Engineer: The target is a DUF721 domain-containing protein: MPSPQHTGPRRLGDYIKFFLKKNGLDTTVKVLGVGRAWEEAVGDARLVAHTRPGTVRSGILKIVVDAPVVMQELNFRRRELAKKVAELAPTSGVRDLRFVIGSIG

The starting binder is: NDEDDADAGTPAGLARREAALRLRAAELLHDAIEAWKKAQKTGDGAEDATHHAIMTLMKVQKDLDDFRALKKRYLQ

In silico complex, binder last:
């Protein structure tokens, strides 16, 4: 009897990796996951609204922040937030955060 | 002016539609994959989450293939 295209977790995991790369979706899914992890780690939509998470580079997630007072608050929580993002997005490679002042748009 | 229409069949219109399709596909896949990973970790609902992830992959594949066929018709 035909069944779903894959069975078992190991085979599905390999198929997912292949599917995402074949269709050019692997980066987009990863960026979405990191962004959602950031929002959940911060836990405050008012603070999140002043931020734009970028890509992860060498284990560092760069985050653009549009207000110095928000950057100061996030910097105070930097270790906590980095730990939460790493736990919420374990395949992201995030180990630390970097905040930079910039325009959110 | 009829030439100012954001026609779905123009190269710019097709690019916008493809970008929207890919974003929606990424959202669906992210959610299904995360639910699947969580179910594997806890052991709770693992068969249901696996089935849902497979169905989501199949839907996304169909949607991408359908759009590719549509693009081919417009660009012939």
């Amino acid at each position: 009897m035909p069944s779903p295209q894959h069975t078992g977790p190991r085979r599905l995991g390999d198929y997912i990796k292949f599917f995402l790369k074949k269709n050019g979706l692997d980066t987009t899914v990863k960026v979405l996951g990191v962004g959602r992890a950031w929002e959940e780690a911060v836990g405050d939509a008012r603070l999140v609204a002043h931020t734009r998470p970028g890509t992860v580079r060498s284990g560092i997630l760069k985050i653009v922040v549009d207000a110095p007072v928000v950057m100061q608050e996030l910097n105070f929580r930097r270790r906590e937030l980095a730990k939460k993002v790493a736990e919420l997005a374990p395949t992201s490679g995030v180990r630390d955060l970097r905040f930079v002042i910039g325009s959110i748009g | 002016n009829d030439e100012d229409d954001a026609d779905a069949g123009t190269p710019a219109g097709l690019a916008r539609r493809e970008a929207a399709l890919r974003l929606r596909a990424a959202e669906l896949l992210h959610d299904a994959i995360e639910a699947w990973k969580k179910a594997q970790k806890t052991g709770d609902g693992a068969e249901d989450a696996t089935h849902h992830a497979i169905m989501t992959l199949m839907k996304v594949q169909k949607d991408l293939d359908d759009f590719r066929a549509l693009k081919k018709r417009y660009l012939q």

Analyst: Every structure and effect on binding here is computed, not measured.

Engineer: The first mutant changes binder alanine 26 to tyrosine and leucine 64 to methionine. The original residues rest on target Thr28 and Asn23, respectively. Can this be regarded as beneficial for engagement?

Analyst: No, it is predicted to be highly detrimental, with no reliable placement on the target. Tyrosine may be too bulky for alanine's spot, though either mutation could be responsible.

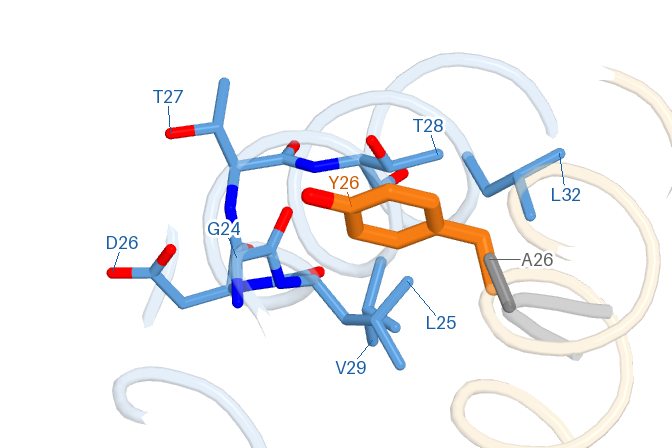
Alanine 26 to tyrosine is overlaid on the template's pose, with the old side chain gray, the new one orange, and target residues including Thr28 and Val29 blue. Throughout, dashed lines are the polar contacts of just the one model drawn; the description keeps to bonds found in a majority of the models.

Engineer: Binder Arg22 hydrogen-bonds to the target backbone at Asn23 and Gly24. Binder His30 meets target Val29, Gly33 and Arg36, and binder Lys37 grazes target Thr91. Could arginine 22 to isoleucine, histidine 30 to tyrosine and lysine 37 to proline give a tighter hold?

Analyst: No, a far looser predicted hold, without a dependable pose. Isoleucine cannot make arginine's hydrogen bonds, and proline may disrupt the binder's second helix.

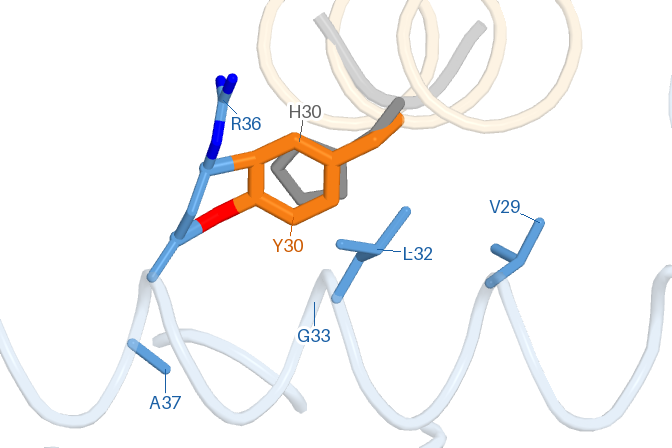
Histidine 30 to tyrosine is shown beside target Val29, Gly33 and Arg36.

Engineer: Is histidine 51 to lysine, methionine 58 to valine and leucine 64 to methionine an improvement or a regression? On the binder's third helix, His51 has no steady partner, Met58 brushes target Gln5, and Leu64 meets target Asn23.

Analyst: A predicted regression. The lysine stays unengaged, valine grazes target Pro4 and Gln5, and methionine keeps Asn23. Such similar contacts don't explain the decline.

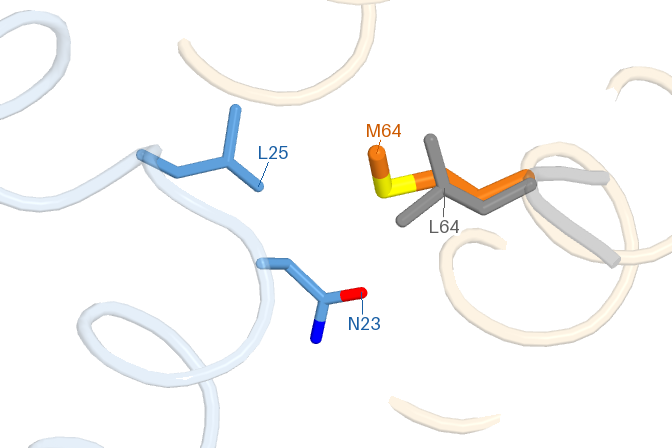
Leucine 64 to methionine appears with target Asn23 and Leu25.

Engineer: Binder Ala25 skims target Leu25, while binder Leu57 lies against target Tyr15 and Phe19. Are alanine 25 to glycine and leucine 57 to asparagine beneficial?

Analyst: No, they are severely detrimental in the model, which finds no convincing complex. Glycine may loosen the helix, and polar asparagine probably suits those aromatic rings poorly.

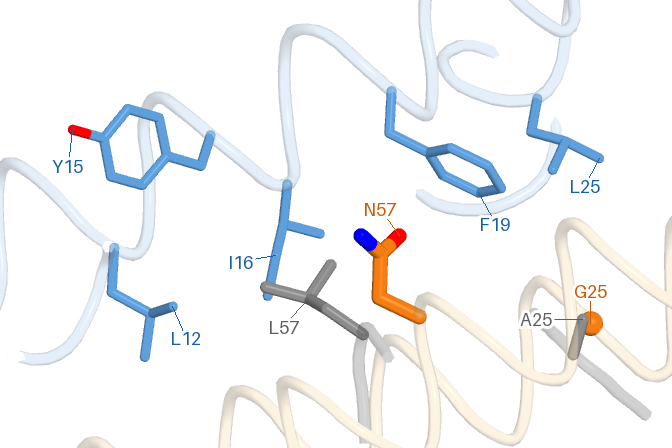
Leucine 57 to asparagine and alanine 25 to glycine are drawn with target Tyr15, Phe19 and Leu25.

Engineer: Could alanine 26 to valine and alanine 53 to glutamate tighten the hold? The first alanine sits against target Thr28, and the second just reaches target Leu12.

Analyst: No, the expected hold is much looser and the pose uncertain. Branched valine is less comfortable in a helix, and glutamate may put a charge against a nonpolar surface.

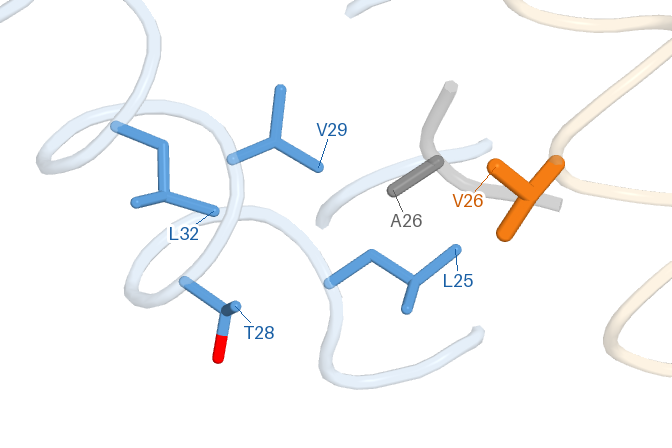
Alanine 26 to valine is shown near target Thr28 and Val29.

Engineer: Binder Trp36 covers target Leu12, Gly13 and Ile16, while binder Ala25 and Thr50 graze target Leu25 and Leu12. Do alanine 25 to phenylalanine, tryptophan 36 to serine and threonine 50 to phenylalanine bring improvement or regression?

Analyst: A large predicted regression, with no trustworthy pose. Serine cannot replace tryptophan's broad surface, and the added rings may crowd the interface.

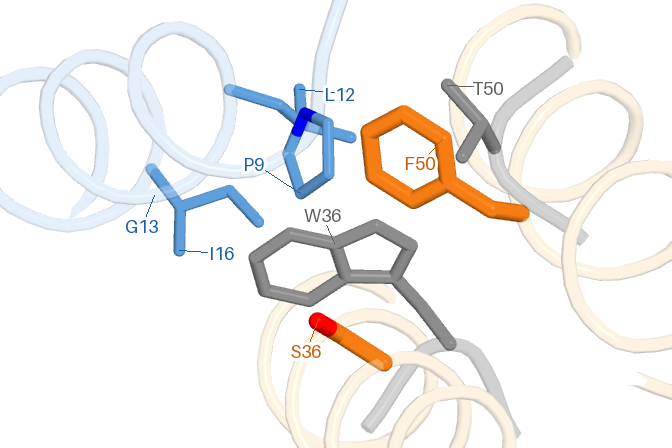
Tryptophan 36 to serine and threonine 50 to phenylalanine are overlaid on the template's pose near target Leu12, Gly13 and Ile16.

Engineer: Binder Leu29 and Val60 both touch target Phe19, and binder Leu64 meets target Asn23. Does engagement benefit from leucine 29 to tryptophan, valine 60 to alanine and leucine 64 to asparagine?

Analyst: No, the computed effect is strongly detrimental, and the binder's position is unresolved. Enlarging one neighbor of target Phe19 while shrinking another plausibly spoils the fit around that ring.

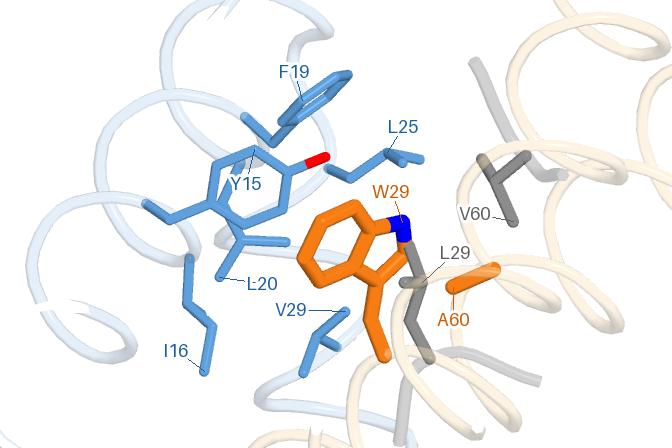
Leucine 29 to tryptophan and valine 60 to alanine appear with target Ile16, Phe19 and Leu20.

Engineer: Could glutamate 27 to leucine and tryptophan 36 to isoleucine give a firmer grip? The glutamate leans on target Leu32, the tryptophan on target Leu12, Gly13 and Ile16.

Analyst: No, a much weaker predicted grip, with no clear docking. Isoleucine is hydrophobic but may lack the reach of a flat ring, although its effect isn't isolated.

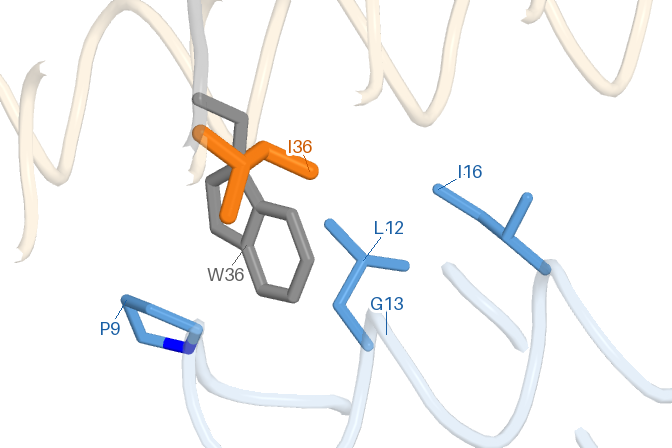
Tryptophan 36 to isoleucine is drawn beside target Leu12, Gly13 and Ile16.

Engineer: Binder Arg22 bonds to the target backbone, Asp31 forms a salt bridge with target Arg36, and Ile33 touches target Ile16. Is arginine 22 to valine, aspartate 31 to glutamate and isoleucine 33 to alanine an improvement or a regression?

Analyst: A steep regression in the model, leaving no credible pose. Glutamate keeps the charge, so lost hydrogen bonds and reduced nonpolar packing seem likelier causes.

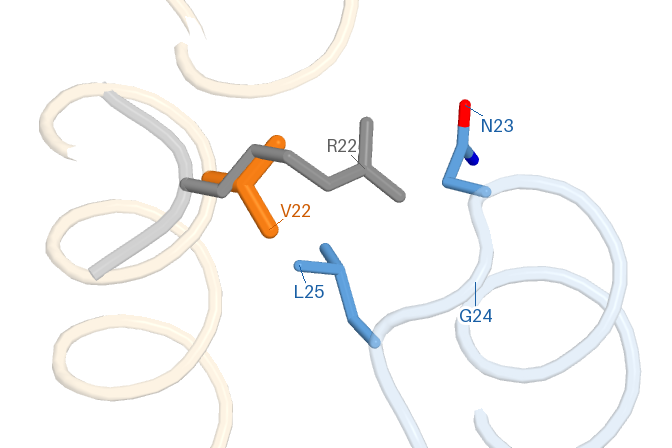
Arginine 22 to valine is overlaid on the template's pose by target Asn23, Gly24 and Leu25.

Engineer: Can histidine 51 to tyrosine and alanine 53 to phenylalanine be considered beneficial? The histidine has no lasting contact, and the alanine brushes target Leu12.

Analyst: No, they are predicted to be detrimental. Tyrosine finds no partner. Phenylalanine reaches target Leu12 and Ile16, but binder Trp36 loses target Gly13 and binder Ile54 loses target Leu12. The new ring may displace existing packing.

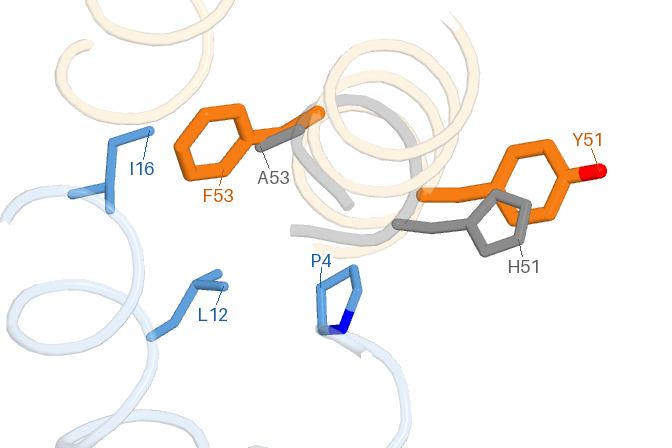
Alanine 53 to phenylalanine and histidine 51 to tyrosine are shown with target Pro4, Leu12 and Ile16.

Engineer: Could arginine 22 to aspartate and alanine 26 to tryptophan tighten the hold? Besides its backbone bonds, the arginine lies along target Leu25, and the alanine meets target Thr28.

Analyst: No, the modelled hold is far looser, with no reliable arrangement. Aspartate cannot donate those hydrogen bonds, and position 26 may have little room, since tyrosine and valine there also accompany large losses.

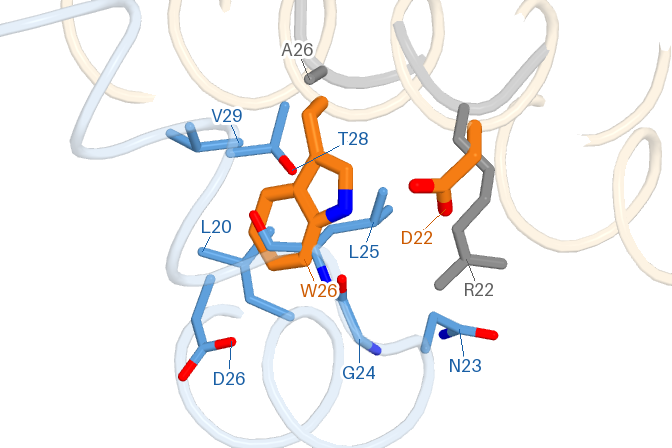
Alanine 26 to tryptophan and arginine 22 to aspartate are overlaid on the template's pose near target Asn23, Leu25 and Thr28.

Engineer: Binder Leu29 touches target Phe19, while binder Gln40 has no steady contact. Is leucine 29 to arginine with glutamine 40 to phenylalanine an improvement or a regression?

Analyst: A major predicted regression, and the complex is undefined. Burying arginine's charge beside the target's aromatic ring is a plausible cause.

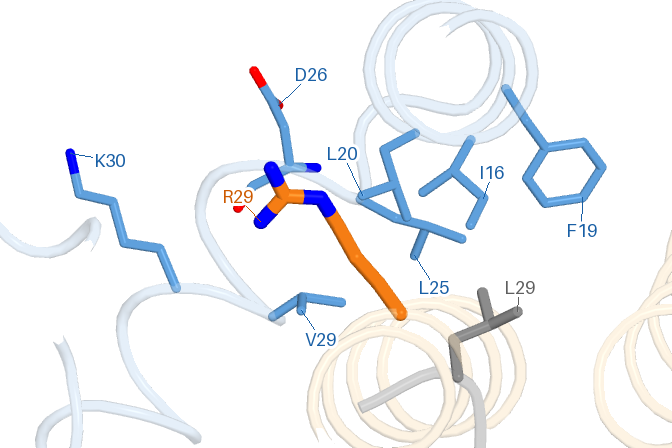
Leucine 29 to arginine is overlaid on the template's pose beside target Ile16, Phe19 and Leu20.

Engineer: Are arginine 22 to lysine and threonine 50 to serine beneficial? The arginine engages target Asn23, Gly24 and Leu25, and the threonine grazes target Leu12.

Analyst: No, they are inconsequential in the prediction, so the starting design remains the template. Lysine loses the backbone bonds but still lies on target Leu25, and serine still grazes Leu12. A long, positive side chain may therefore matter more than those bonds.

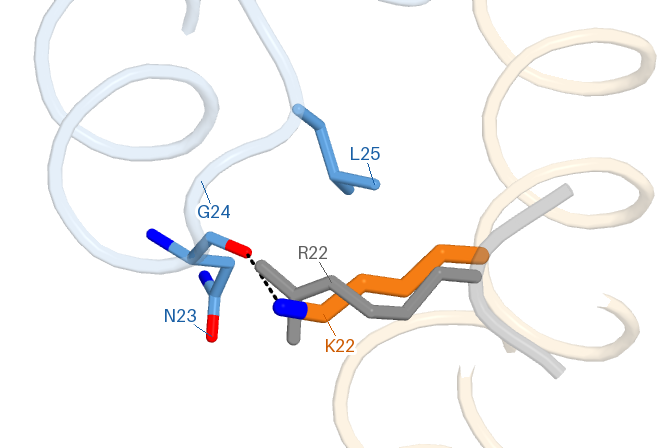
Arginine 22 to lysine appears with target Asn23, Gly24 and Leu25.

Engineer: Could aspartate 5 to alanine, leucine 57 to methionine and arginine 68 to lysine give a tighter hold? The aspartate has no steady partner, the leucine touches target Tyr15 and Phe19, and the arginine skims target Asn23.

Analyst: Yes, a tighter predicted hold, and all three enter the template. Methionine keeps both rings and adds target Ile16, while the alanine and lysine make no stable contact. Binder Gln61 gains hydrogen bonds to target Lys22 and Asn23, and binder Thr50 takes over from Ile54 against target Leu12. Flexible, unbranched methionine probably fits this patch better, though it isn't tested alone.

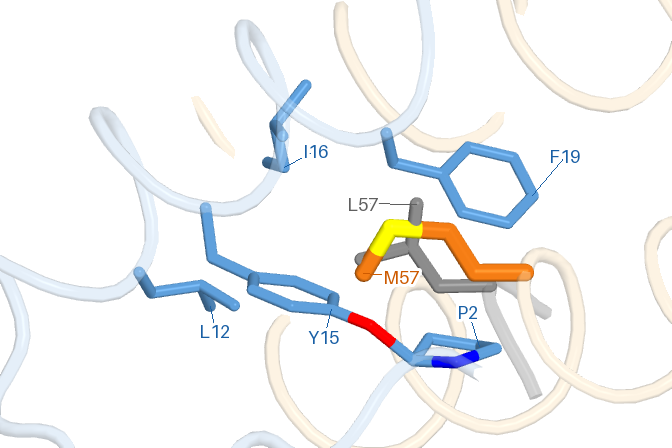
Leucine 57 to methionine is drawn with target Tyr15, Ile16 and Phe19.

Engineer: In this template, binder Arg22 meets target Leu25 and bonds to the Asn23 backbone, and binder Ile33 touches target Ile16. Is arginine 22 to lysine with isoleucine 33 to valine an improvement or a regression?

Analyst: A computed regression. Lysine keeps target Leu25 without the hydrogen bond, and valine still meets target Ile16. Since lysine is tolerated in an earlier mutant, thinner packing by the smaller valine is the likelier cause.

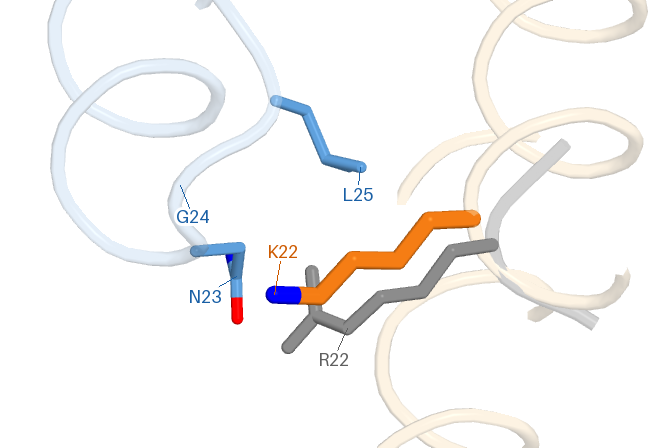
Arginine 22 to lysine is shown near target Asn23, Gly24 and Leu25.

Engineer: Binder Met57 spans target Tyr15, Ile16 and Phe19. Binder Gln61 touches target Phe19 and bonds to Lys22 and Asn23. Can methionine 57 to isoleucine and glutamine 61 to tryptophan be regarded as beneficial?

Analyst: No, they are expected to be detrimental. Isoleucine trades target Ile16 for Pro4, and tryptophan reaches target Met1 and Pro2 but loses the hydrogen bonds. Binder Ile54 and Met58 gain contacts near that same end of the target, while binder Thr50 leaves target Leu12. Those gains apparently cannot repay the losses along the target helix.

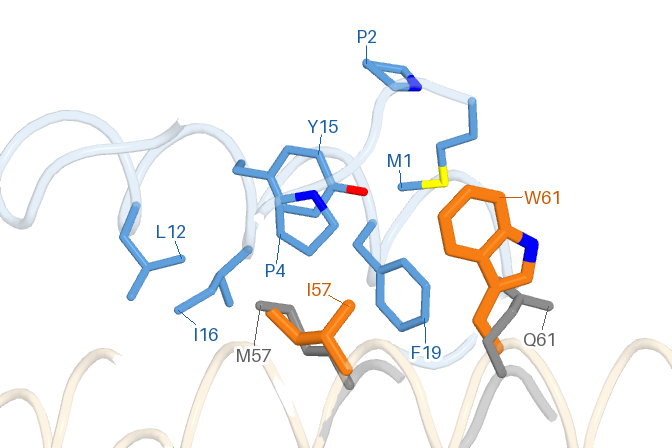
Glutamine 61 to tryptophan and methionine 57 to isoleucine appear with target Met1, Pro2, Pro4, Tyr15 and Phe19.

Engineer: Could isoleucine 54 to tyrosine and methionine 57 to arginine strengthen the hold? The isoleucine rests on target Pro4, the methionine on target Tyr15, Ile16 and Phe19.

Analyst: No, the predicted hold is far looser. Tyrosine finds target Thr7, Leu12 and Tyr15, but arginine retains only Phe19. Binder Trp36, Thr50 and Gln61 lose target Ile16, Leu12 and Lys22, respectively. A charge in this hydrophobic patch probably unsettles its neighbors.

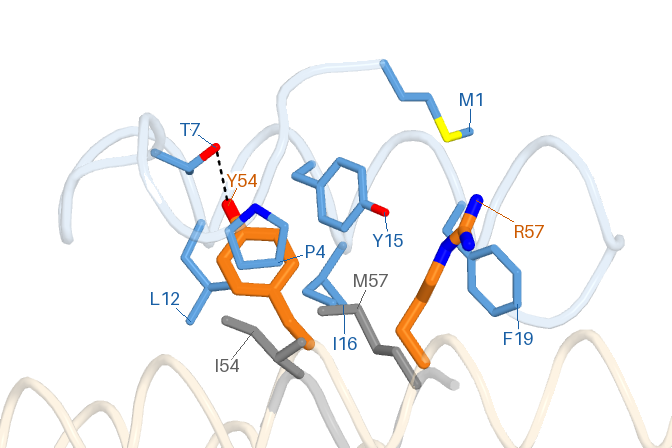
Methionine 57 to arginine and isoleucine 54 to tyrosine are drawn with target Thr7, Leu12, Tyr15 and Phe19.

Engineer: Binder Arg22 engages target Asn23 and Leu25, while binder Glu27 and Ile33 touch target Leu32 and Ile16. Do arginine 22 to glutamine, glutamate 27 to asparagine and isoleucine 33 to leucine bring improvement or regression?

Analyst: A large modelled regression. Each keeps its packing partner, and asparagine adds a hydrogen bond to target Arg36. However, the backbone bond disappears, binder Trp36 loses target Ile16, and binder Gln61 loses target Lys22. The missing charge at 22 or the altered shape at 33 may be responsible.

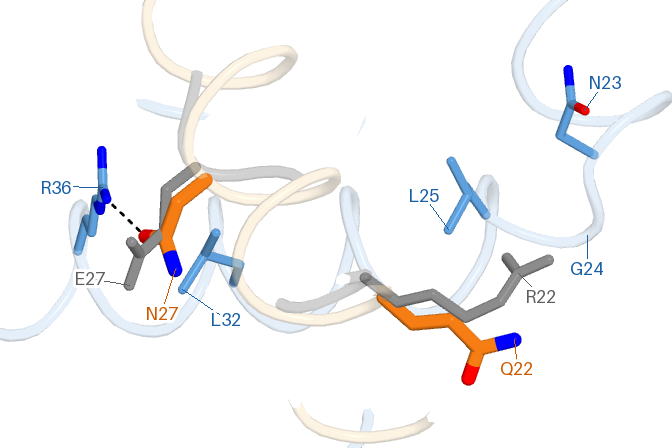
Arginine 22 to glutamine and glutamate 27 to asparagine are shown with target Asn23, Leu25, Leu32 and Arg36.

Engineer: Are alanine 12 to arginine and histidine 30 to leucine beneficial for engagement? The alanine has no steady contact, and the histidine lies against target Val29, Gly33 and Arg36.

Analyst: Yes, they are predicted to be beneficial, and both join the template. Leucine keeps histidine's partners and adds target Leu32, which binder Leu23 now touches too. Binder Glu34 gains a salt bridge to target Arg36. The new arginine stays unengaged, so leucine's fit to this largely nonpolar surface is the likelier explanation, though the two aren't separated.

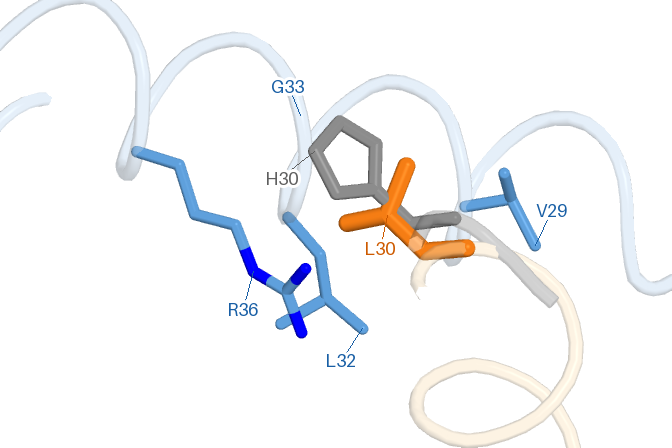
Histidine 30 to leucine appears with target Val29, Leu32, Gly33 and Arg36.

Engineer: Which design is best overall?

Analyst: The current template, carrying aspartate 5 to alanine, alanine 12 to arginine, histidine 30 to leucine, leucine 57 to methionine and arginine 68 to lysine. Its predicted binding is far better than the start's, and its interface is confidently modelled. Its sequence is: NDEDAADAGTPRGLARREAALRLRAAELLLDAIEAWKKAQKTGDGAEDATHHAIMTMMKVQKDLDDFKALKKRYLQ

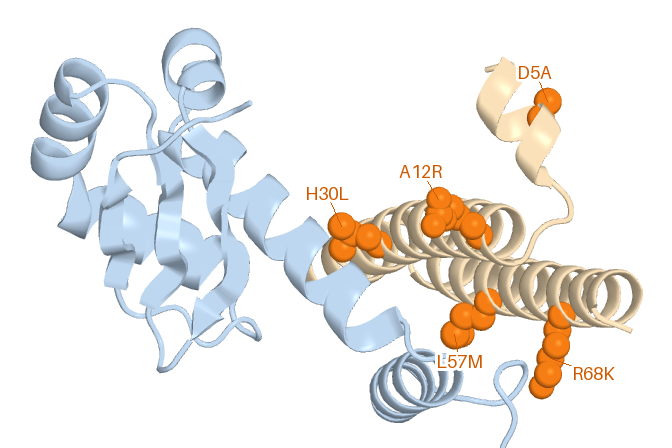
The final complex shows the target in pale blue and the binder in pale orange, with side chains that differ from the start as orange spheres.

Engineer: What does this target want from a binder?

Analyst: The predictions favor closely fitted nonpolar side chains from the binder's second and third helices. Broad Trp36 covers target Pro9, Leu12, Gly13 and Ile16, with binder Ile33 also on Ile16. Binder Leu29, Val60 and flexible Met57 surround target Phe19. Further along, the binder's small Ala26 and aliphatic Leu30 fit the target helix from Thr28 to Arg36.

Polar contacts border that core. The models favor a long, positive residue at binder position 22 beside target Asn23 to Leu25, a hydrogen-bonding glutamine at 61 for target Lys22 and Asn23, and acids at 31 and 34 for target Arg36.

They disfavor mutants with larger residues at binder positions 26 or 53, smaller ones at 33 or 36, charge or extra bulk at 29, or polar residues at 57. Because every mutant combines changes, these preferences remain inferences about individual positions.